The target was the PRC barrel domain of ribosome maturation factor RimM from Blochmanniella floridana. Its binding site combined a largely hydrophobic set of strands with loops bearing charged and aromatic residues.

Target sequence: KDEYYWKDIIGCKIMTINGKCLGRVISIIDTKAHDILVVRSEEYGFTKYVDCLIPFILKKIIKDVDLIKNIVVVDWEIYK

Starting antibody Fv: VH: QVQLVQSGAEVKKPGASVKVSCKAFGYNFLKYLTHWVRQAPGQGLEWVGWIIPEFGITNYAQKFQGRVTMTRDTSISTAYMELSRLRSDDTAVYYCARSDQYRLEADIWGQGTMVTVSS VL: DIQMTQSPSSVSASVGDRVTIACRASESLTNLLNWYQQRPGKAPQLLIYAVDDLESGVPSRFSGSGSGTDFTLTINSLQPEDFATYYCQQSPPPRITFGGGTKLEIK

Numbering is sequential along each chain. Binder residues carry the prefix VH or VL, and unprefixed residues belong to the target. All structures and outcomes were predicted computationally, and none was tested by experiment.

Initially, CDR-H2 covered the surface around I36, L53, P55 and W76, while CDR-H3 formed backbone hydrogen bonds with D51 and L53. CDR-H1 met Y79 and K80, CDR-L1 lay against Y49, CDR-L2 formed salt bridges with K48, and CDR-L3 touched I29, V38 and D51. Each step was compared with the working design, the best obtained up to that point.

## Step 1

The model suggested that VH K31→D with VH D100→T left affinity lower than before. VH K31 had rested against Y79, which VH D100 only grazed. Neither new residue could be placed reliably, so the cause remained unclear.

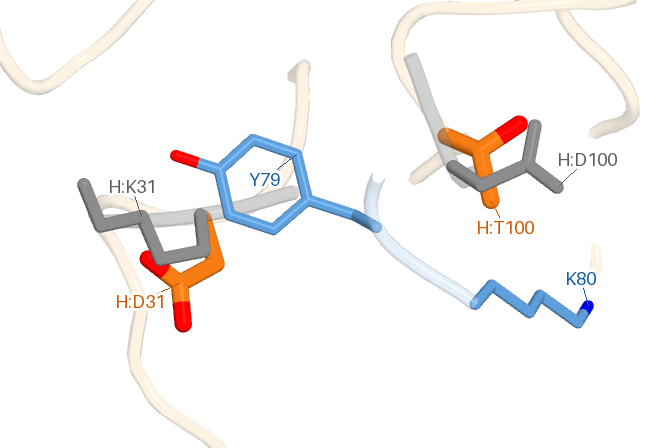
VH K31→D and VH D100→T near Y79 and K80, with old side chains gray, new ones orange and target residues blue. These views use one predicted model apiece and draw its polar contacts as dashes; a bond that most other predictions lack is treated as absent in the text.

## Step 2

Together, VH D100→M, VH Y102→W, VH R103→Y and VL N31→L were expected to lower affinity sharply. VH Y102 had contacted V50, C52 and I78, and VL N31 had hydrogen-bonded to the backbone of T47 and Y49. A leucine side chain cannot make such bonds, although the new arrangement was too uncertain to interpret.

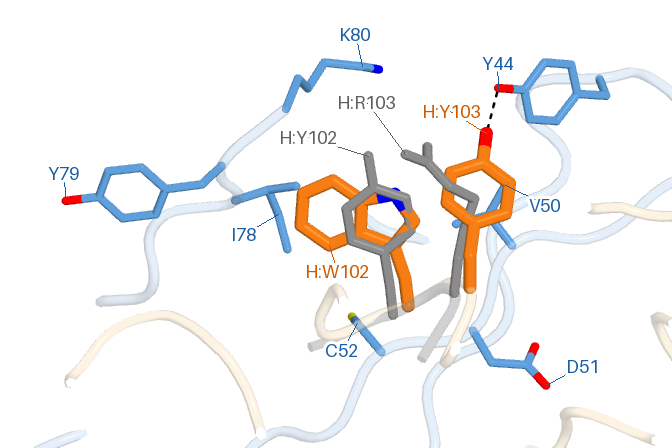
VH Y102→W and VH R103→Y near V50, C52 and I78.

## Step 3

For VH K31→F, VH Q101→V, VL T30→K and VL D52→W, the predicted consequence was weaker binding. The valine preserved the contacts with L53 and W76, and VL K30 packed against Y49. However, VL W52 gave up a salt bridge with K48 and VH F31 no longer lay on Y79, losses that may have outweighed the gains.

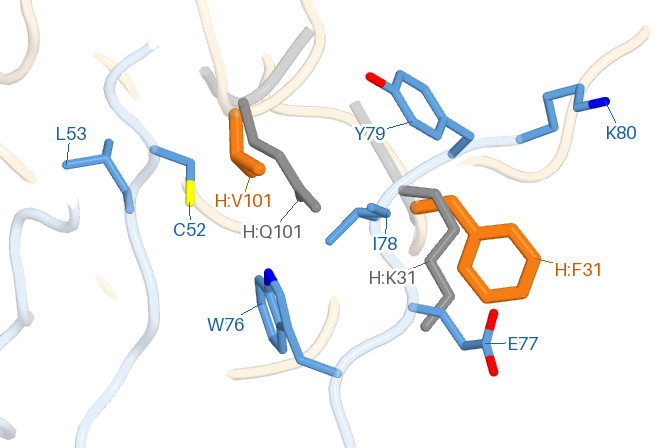
VH Q101→V and VH K31→F near L53, W76 and Y79.

## Step 4

The variant carrying VH Q101→Y and VL P94→K was predicted to bind more tightly and became the working design. In CDR-H3, tyrosine kept the backbone bond to L53 and the contact with W76 while adding packing against L53. VL K94 touched I29, as proline had. Better coverage of a hydrophobic patch by the ring was a plausible cause, although the mutations were not tested separately.

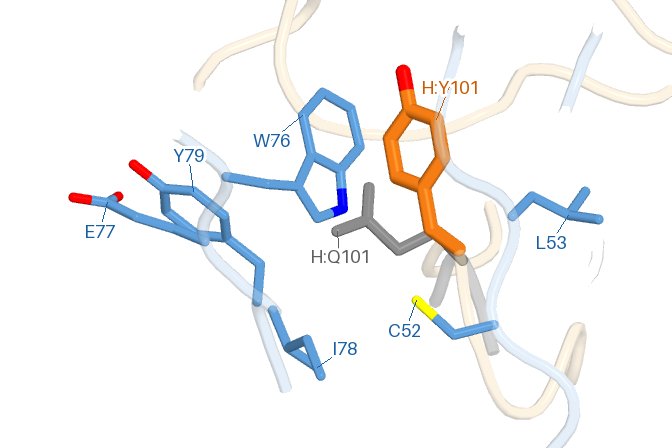
VH Q101→Y near C52, L53 and W76.

## Step 5

The model suggested that VH I52→M, VH F55→Y, VL T30→E and VL L32→K raised affinity, and all four were carried forward. In CDR-H2, flexible methionine settled against I36, L53 and P55, where isoleucine had made only marginal contact. VH Y55 exchanged K60 for W76.

In CDR-L1, VL E30 replaced a faint contact with a salt bridge to R40 and a hydrogen bond to Y49. VL K32 traded leucine's packing for a salt bridge to D51 and a bond to the Y49 backbone, although it approached the like-charged R40. Both closer packing and charge pairing may have contributed.

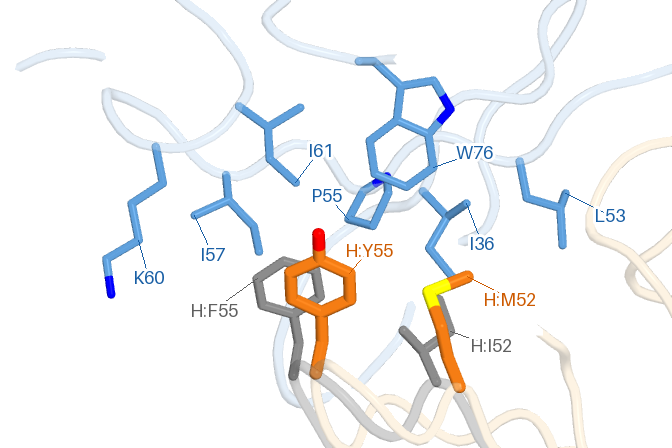
VH F55→Y and VH I52→M near I36, L53, P55 and W76.

## Step 6

The combination of VH T58→A, VH E105→A, VH A106→F and VL I96→P was expected to raise affinity and joined the working design. VH residue 58 only brushed T31 before and after, and the others made no persistent target contact. Direct contacts therefore did not explain the gain. Changes elsewhere, including new packing of VH Y55 on K60 and VH N59 on T31, hinted at an adjustment of the loops.

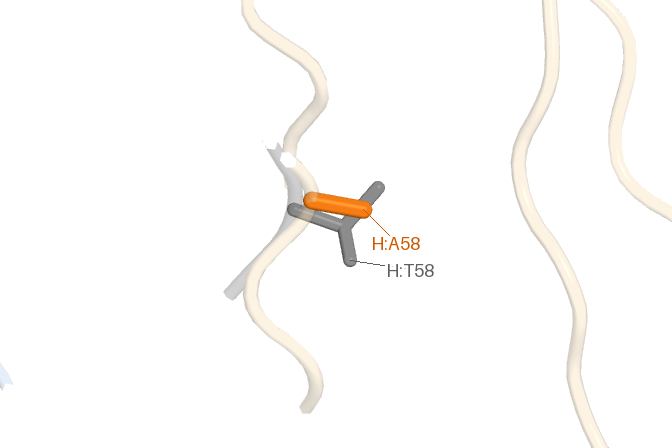
VH T58→A, with no target residue near enough to be drawn.

## Step 7

With VH N28→Y, VH M52→L, VL K32→F and VL P93→Y, predicted binding worsened greatly. Branched leucine failed to reproduce methionine's packing on I36, L53 and P55. Phenylalanine still touched D51 but could not form the salt bridge, and VL Y93 made only glancing contacts where proline had fitted against V38 and D51.

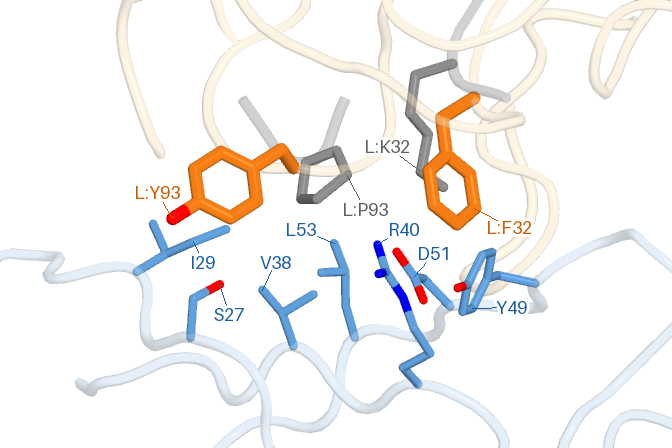
VL P93→Y and VL K32→F near V38, Y49 and D51.

## Step 8

The variant with VH Y55→F and VH L104→V was predicted to bind more loosely than the working design. Phenylalanine kept the same partners as tyrosine, whereas the shorter valine no longer reached L53. That loss offered the simpler explanation, though a role for the tyrosine hydroxyl was not excluded.

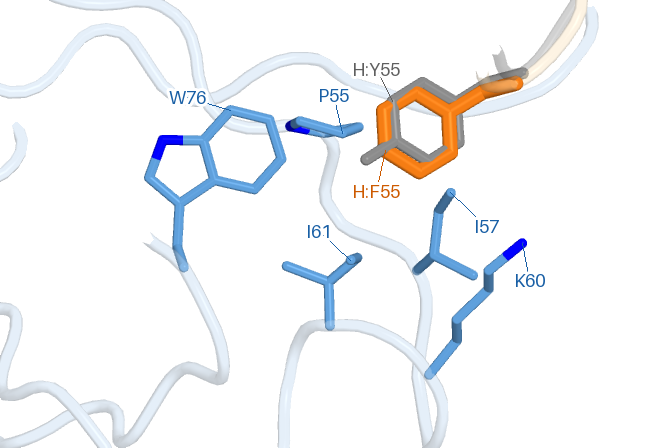
VH Y55→F near target residues P55, I57, K60, I61 and W76.

## Step 9

The model suggested that VH N28→D, VH K31→R, VH M52→W and VH L104→E left affinity far lower. Arginine retained the Y79 contact, and tryptophan added W76 to methionine's partners. VH E104, however, exchanged packing on L53 for a hydrogen bond to the D51 backbone. This brought two negative charges together, which may have been costly.

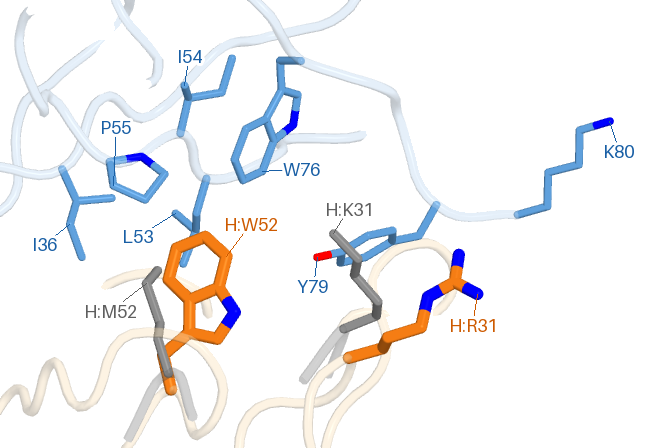
VH M52→W and VH K31→R near I36, L53, W76 and Y79.

## Step 10

Introducing VH Y55→A, VH I57→L, VH Y101→F and VL N31→S was expected to reduce affinity substantially. Alanine vacated the broad patch around P55, I61 and W76, and serine lost the hydrogen bond to the Y49 backbone. These seemed the likelier causes, since VH F101 kept tyrosine's contacts and VH L57 still lay against H34 and I36.

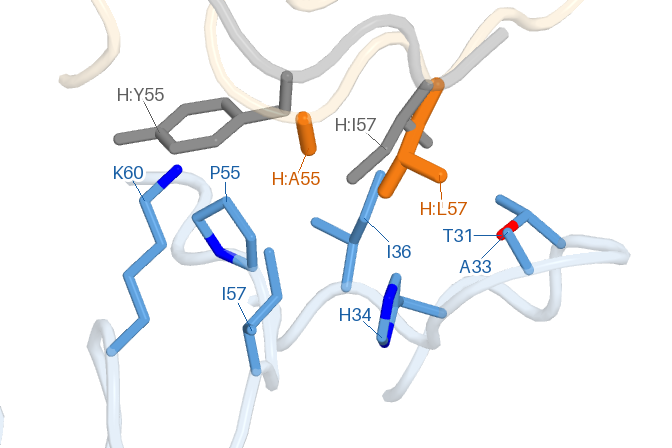
VH I57→L and VH Y55→A near H34, I36, P55 and K60.

## Step 11

For VH I57→T, VH Y101→F, VL D53→W and VL P93→I, the computed consequence was much weaker binding. The smaller, more polar threonine kept T31 but lost H34 and I36. VL W53 lay against K48 without the former salt bridge, and VL I93 retained V38 but not D51. VH F101 again preserved its contacts, pointing to losses at the other positions.

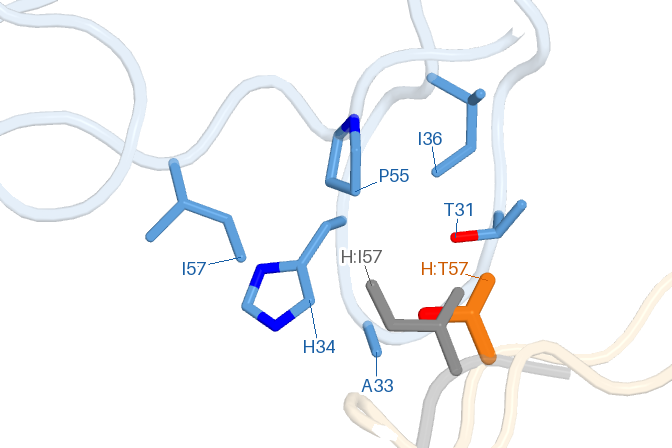
VH I57→T near T31, H34 and I36.

## Step 12

The variant bearing VH K31→G, VH L33→N, VH M52→F and VL D52→G was predicted to bind far more loosely. The glycines removed packing on Y79 and a salt bridge to K48. Phenylalanine kept methionine's partners, but nearby VH Y55 lost P55 and W76, possibly because the rigid ring disturbed CDR-H2.

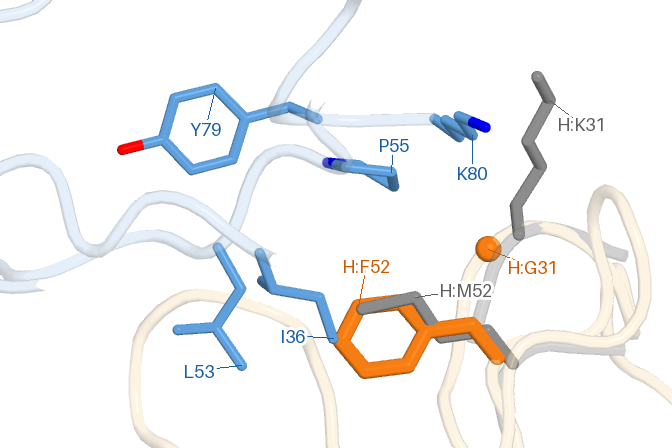
VH M52→F and VH K31→G near I36, L53, P55 and Y79.

## Step 13

The model suggested that VH Y32→T, VH W50→I, VH Y101→R and VL N31→D left affinity much lower. VH R101 still touched W76 but lost both the backbone bond and the packing with L53, while VH I50 no longer reached I36. VH T32 and VL D31 kept their contacts with Y79 and Y49, respectively, so the damage probably lay in the hydrophobic center.

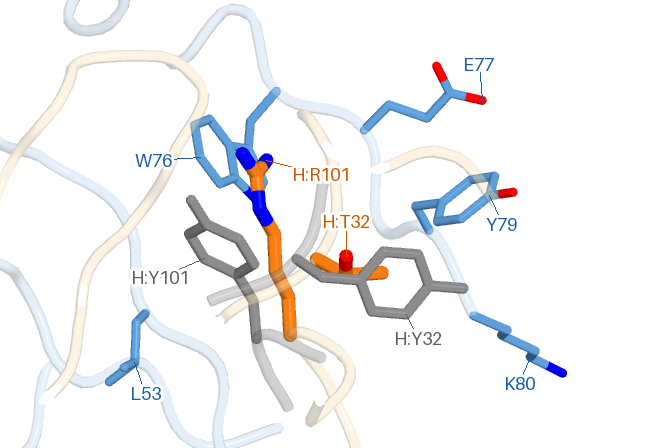
VH Y101→R and VH Y32→T near L53, W76 and Y79.

## Step 14

Together, VH I57→P, VH Y102→K, VL E30→L and the framework mutation VL Y49→Q were expected to lower affinity markedly. Leucine stayed against target Y49 but forfeited the hydrogen bond to it and the salt bridge to R40. VH K102 lost contact with K80, and VH P57 with T31. The framework position had no lasting target contact in either form.

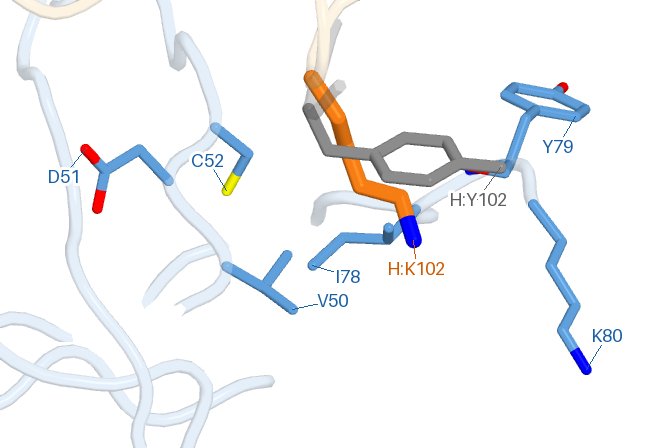
VH Y102→K near V50, C52, I78 and K80.

## Step 15

With VH W50→S, VH N59→T, VH Y101→I and VL Y49→I, predicted binding deteriorated greatly. Serine lost tryptophan's contact with I36, and threonine only skimmed T31. VH I101 maintained the backbone bond to L53 but no longer packed against that residue, suggesting that the bond could not make up for reduced hydrophobic coverage.

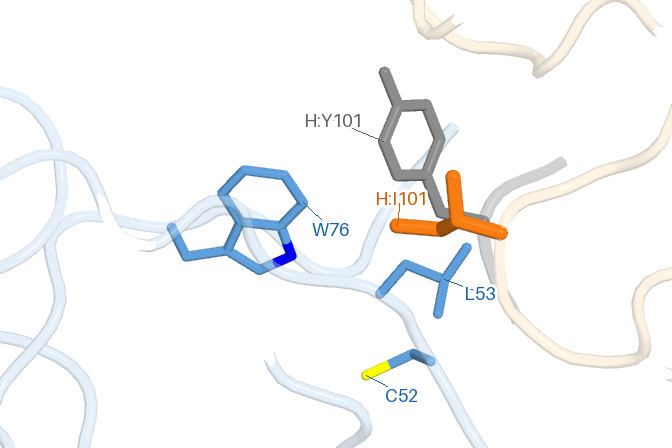
VH Y101→I near C52, L53 and W76.

## Step 16

The variant combining VH Y32→I, VH W50→V, VH Y101→S and VL K32→H was predicted to bind much less tightly. Serine lost the L53 backbone bond and the packing on L53 and W76, and valine fell short of I36. Histidine offered D51 a hydrogen bond in place of a salt bridge. Only VH I32 preserved its predecessor's contact, with Y79.

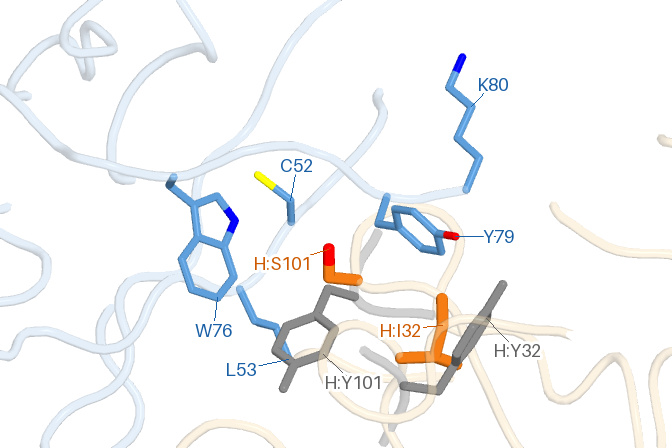
VH Y101→S and VH Y32→I near L53, W76 and Y79.

## Step 17

The model suggested that VH Y55→R with VH Y102→N left affinity far lower. Arginine retained target I57 and K60 but lost P55, I61 and W76. Asparagine kept V50 but lost C52, I78 and K80. Neither polar side chain appeared able to cover these largely nonpolar patches as an aromatic ring had.

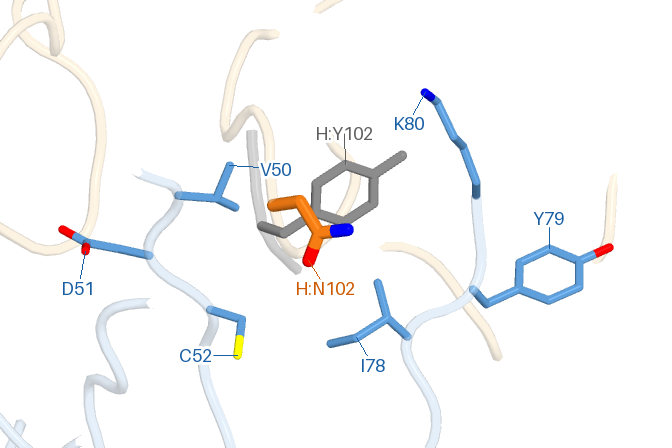
VH Y102→N near V50, C52, I78 and K80.

## Final design and target preferences

The best design emerged from step 6 and carried the mutations of steps 4, 5 and 6. It was predicted to bind far better than the starting Fv, with a confidently modelled interface.

Final sequence: VH: QVQLVQSGAEVKKPGASVKVSCKAFGYNFLKYLTHWVRQAPGQGLEWVGWIMPEYGIANYAQKFQGRVTMTRDTSISTAYMELSRLRSDDTAVYYCARSDYYRLAFDIWGQGTMVTVSS VL: DIQMTQSPSSVSASVGDRVTIACRASESLENKLNWYQQRPGKAPQLLIYAVDDLESGVPSRFSGSGSGTDFTLTINSLQPEDFATYYCQQSPPKRPTFGGGTKLEIK

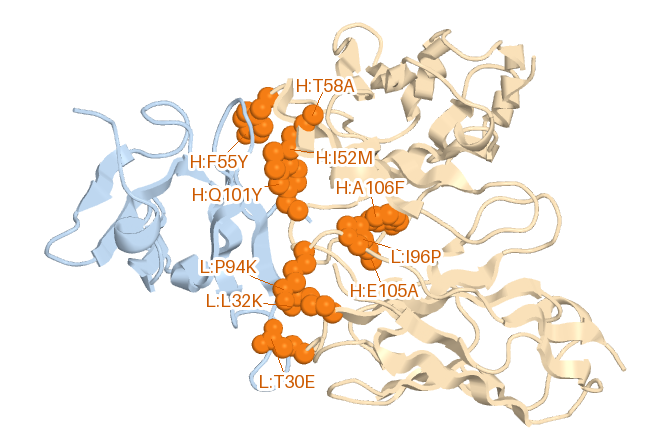
The final complex, with the target pale blue, the binder pale orange and side chains differing from the start shown as orange spheres.

Because every step combined mutations, preferences at single positions remained inferences. The predictions favored broad hydrophobic coverage by VH. In CDR-H3, this meant aromatic rings at VH 101, against L53 and W76 with a backbone bond to L53, and at VH 102, against V50, C52 and I78, plus leucine at VH 104 to reach L53. In CDR-H2, it meant tryptophan at VH 50 over I36, flexible methionine at VH 52, an aromatic ring at VH 55 across P55, I61 and W76, and isoleucine at VH 57 beside H34 and I36.

For VL, the predictions favored complementary polar groups: glutamate at VL 30 for R40, asparagine at VL 31 for the Y49 backbone, lysine at VL 32 for D51, and aspartates at VL 52 and VL 53 for K48. Compact proline suited VL 93, beside V38. The predictions disfavored combinations that replaced the central aromatics with small or charged residues, removed these salt bridges, or placed an acid at VH 104 next to D51.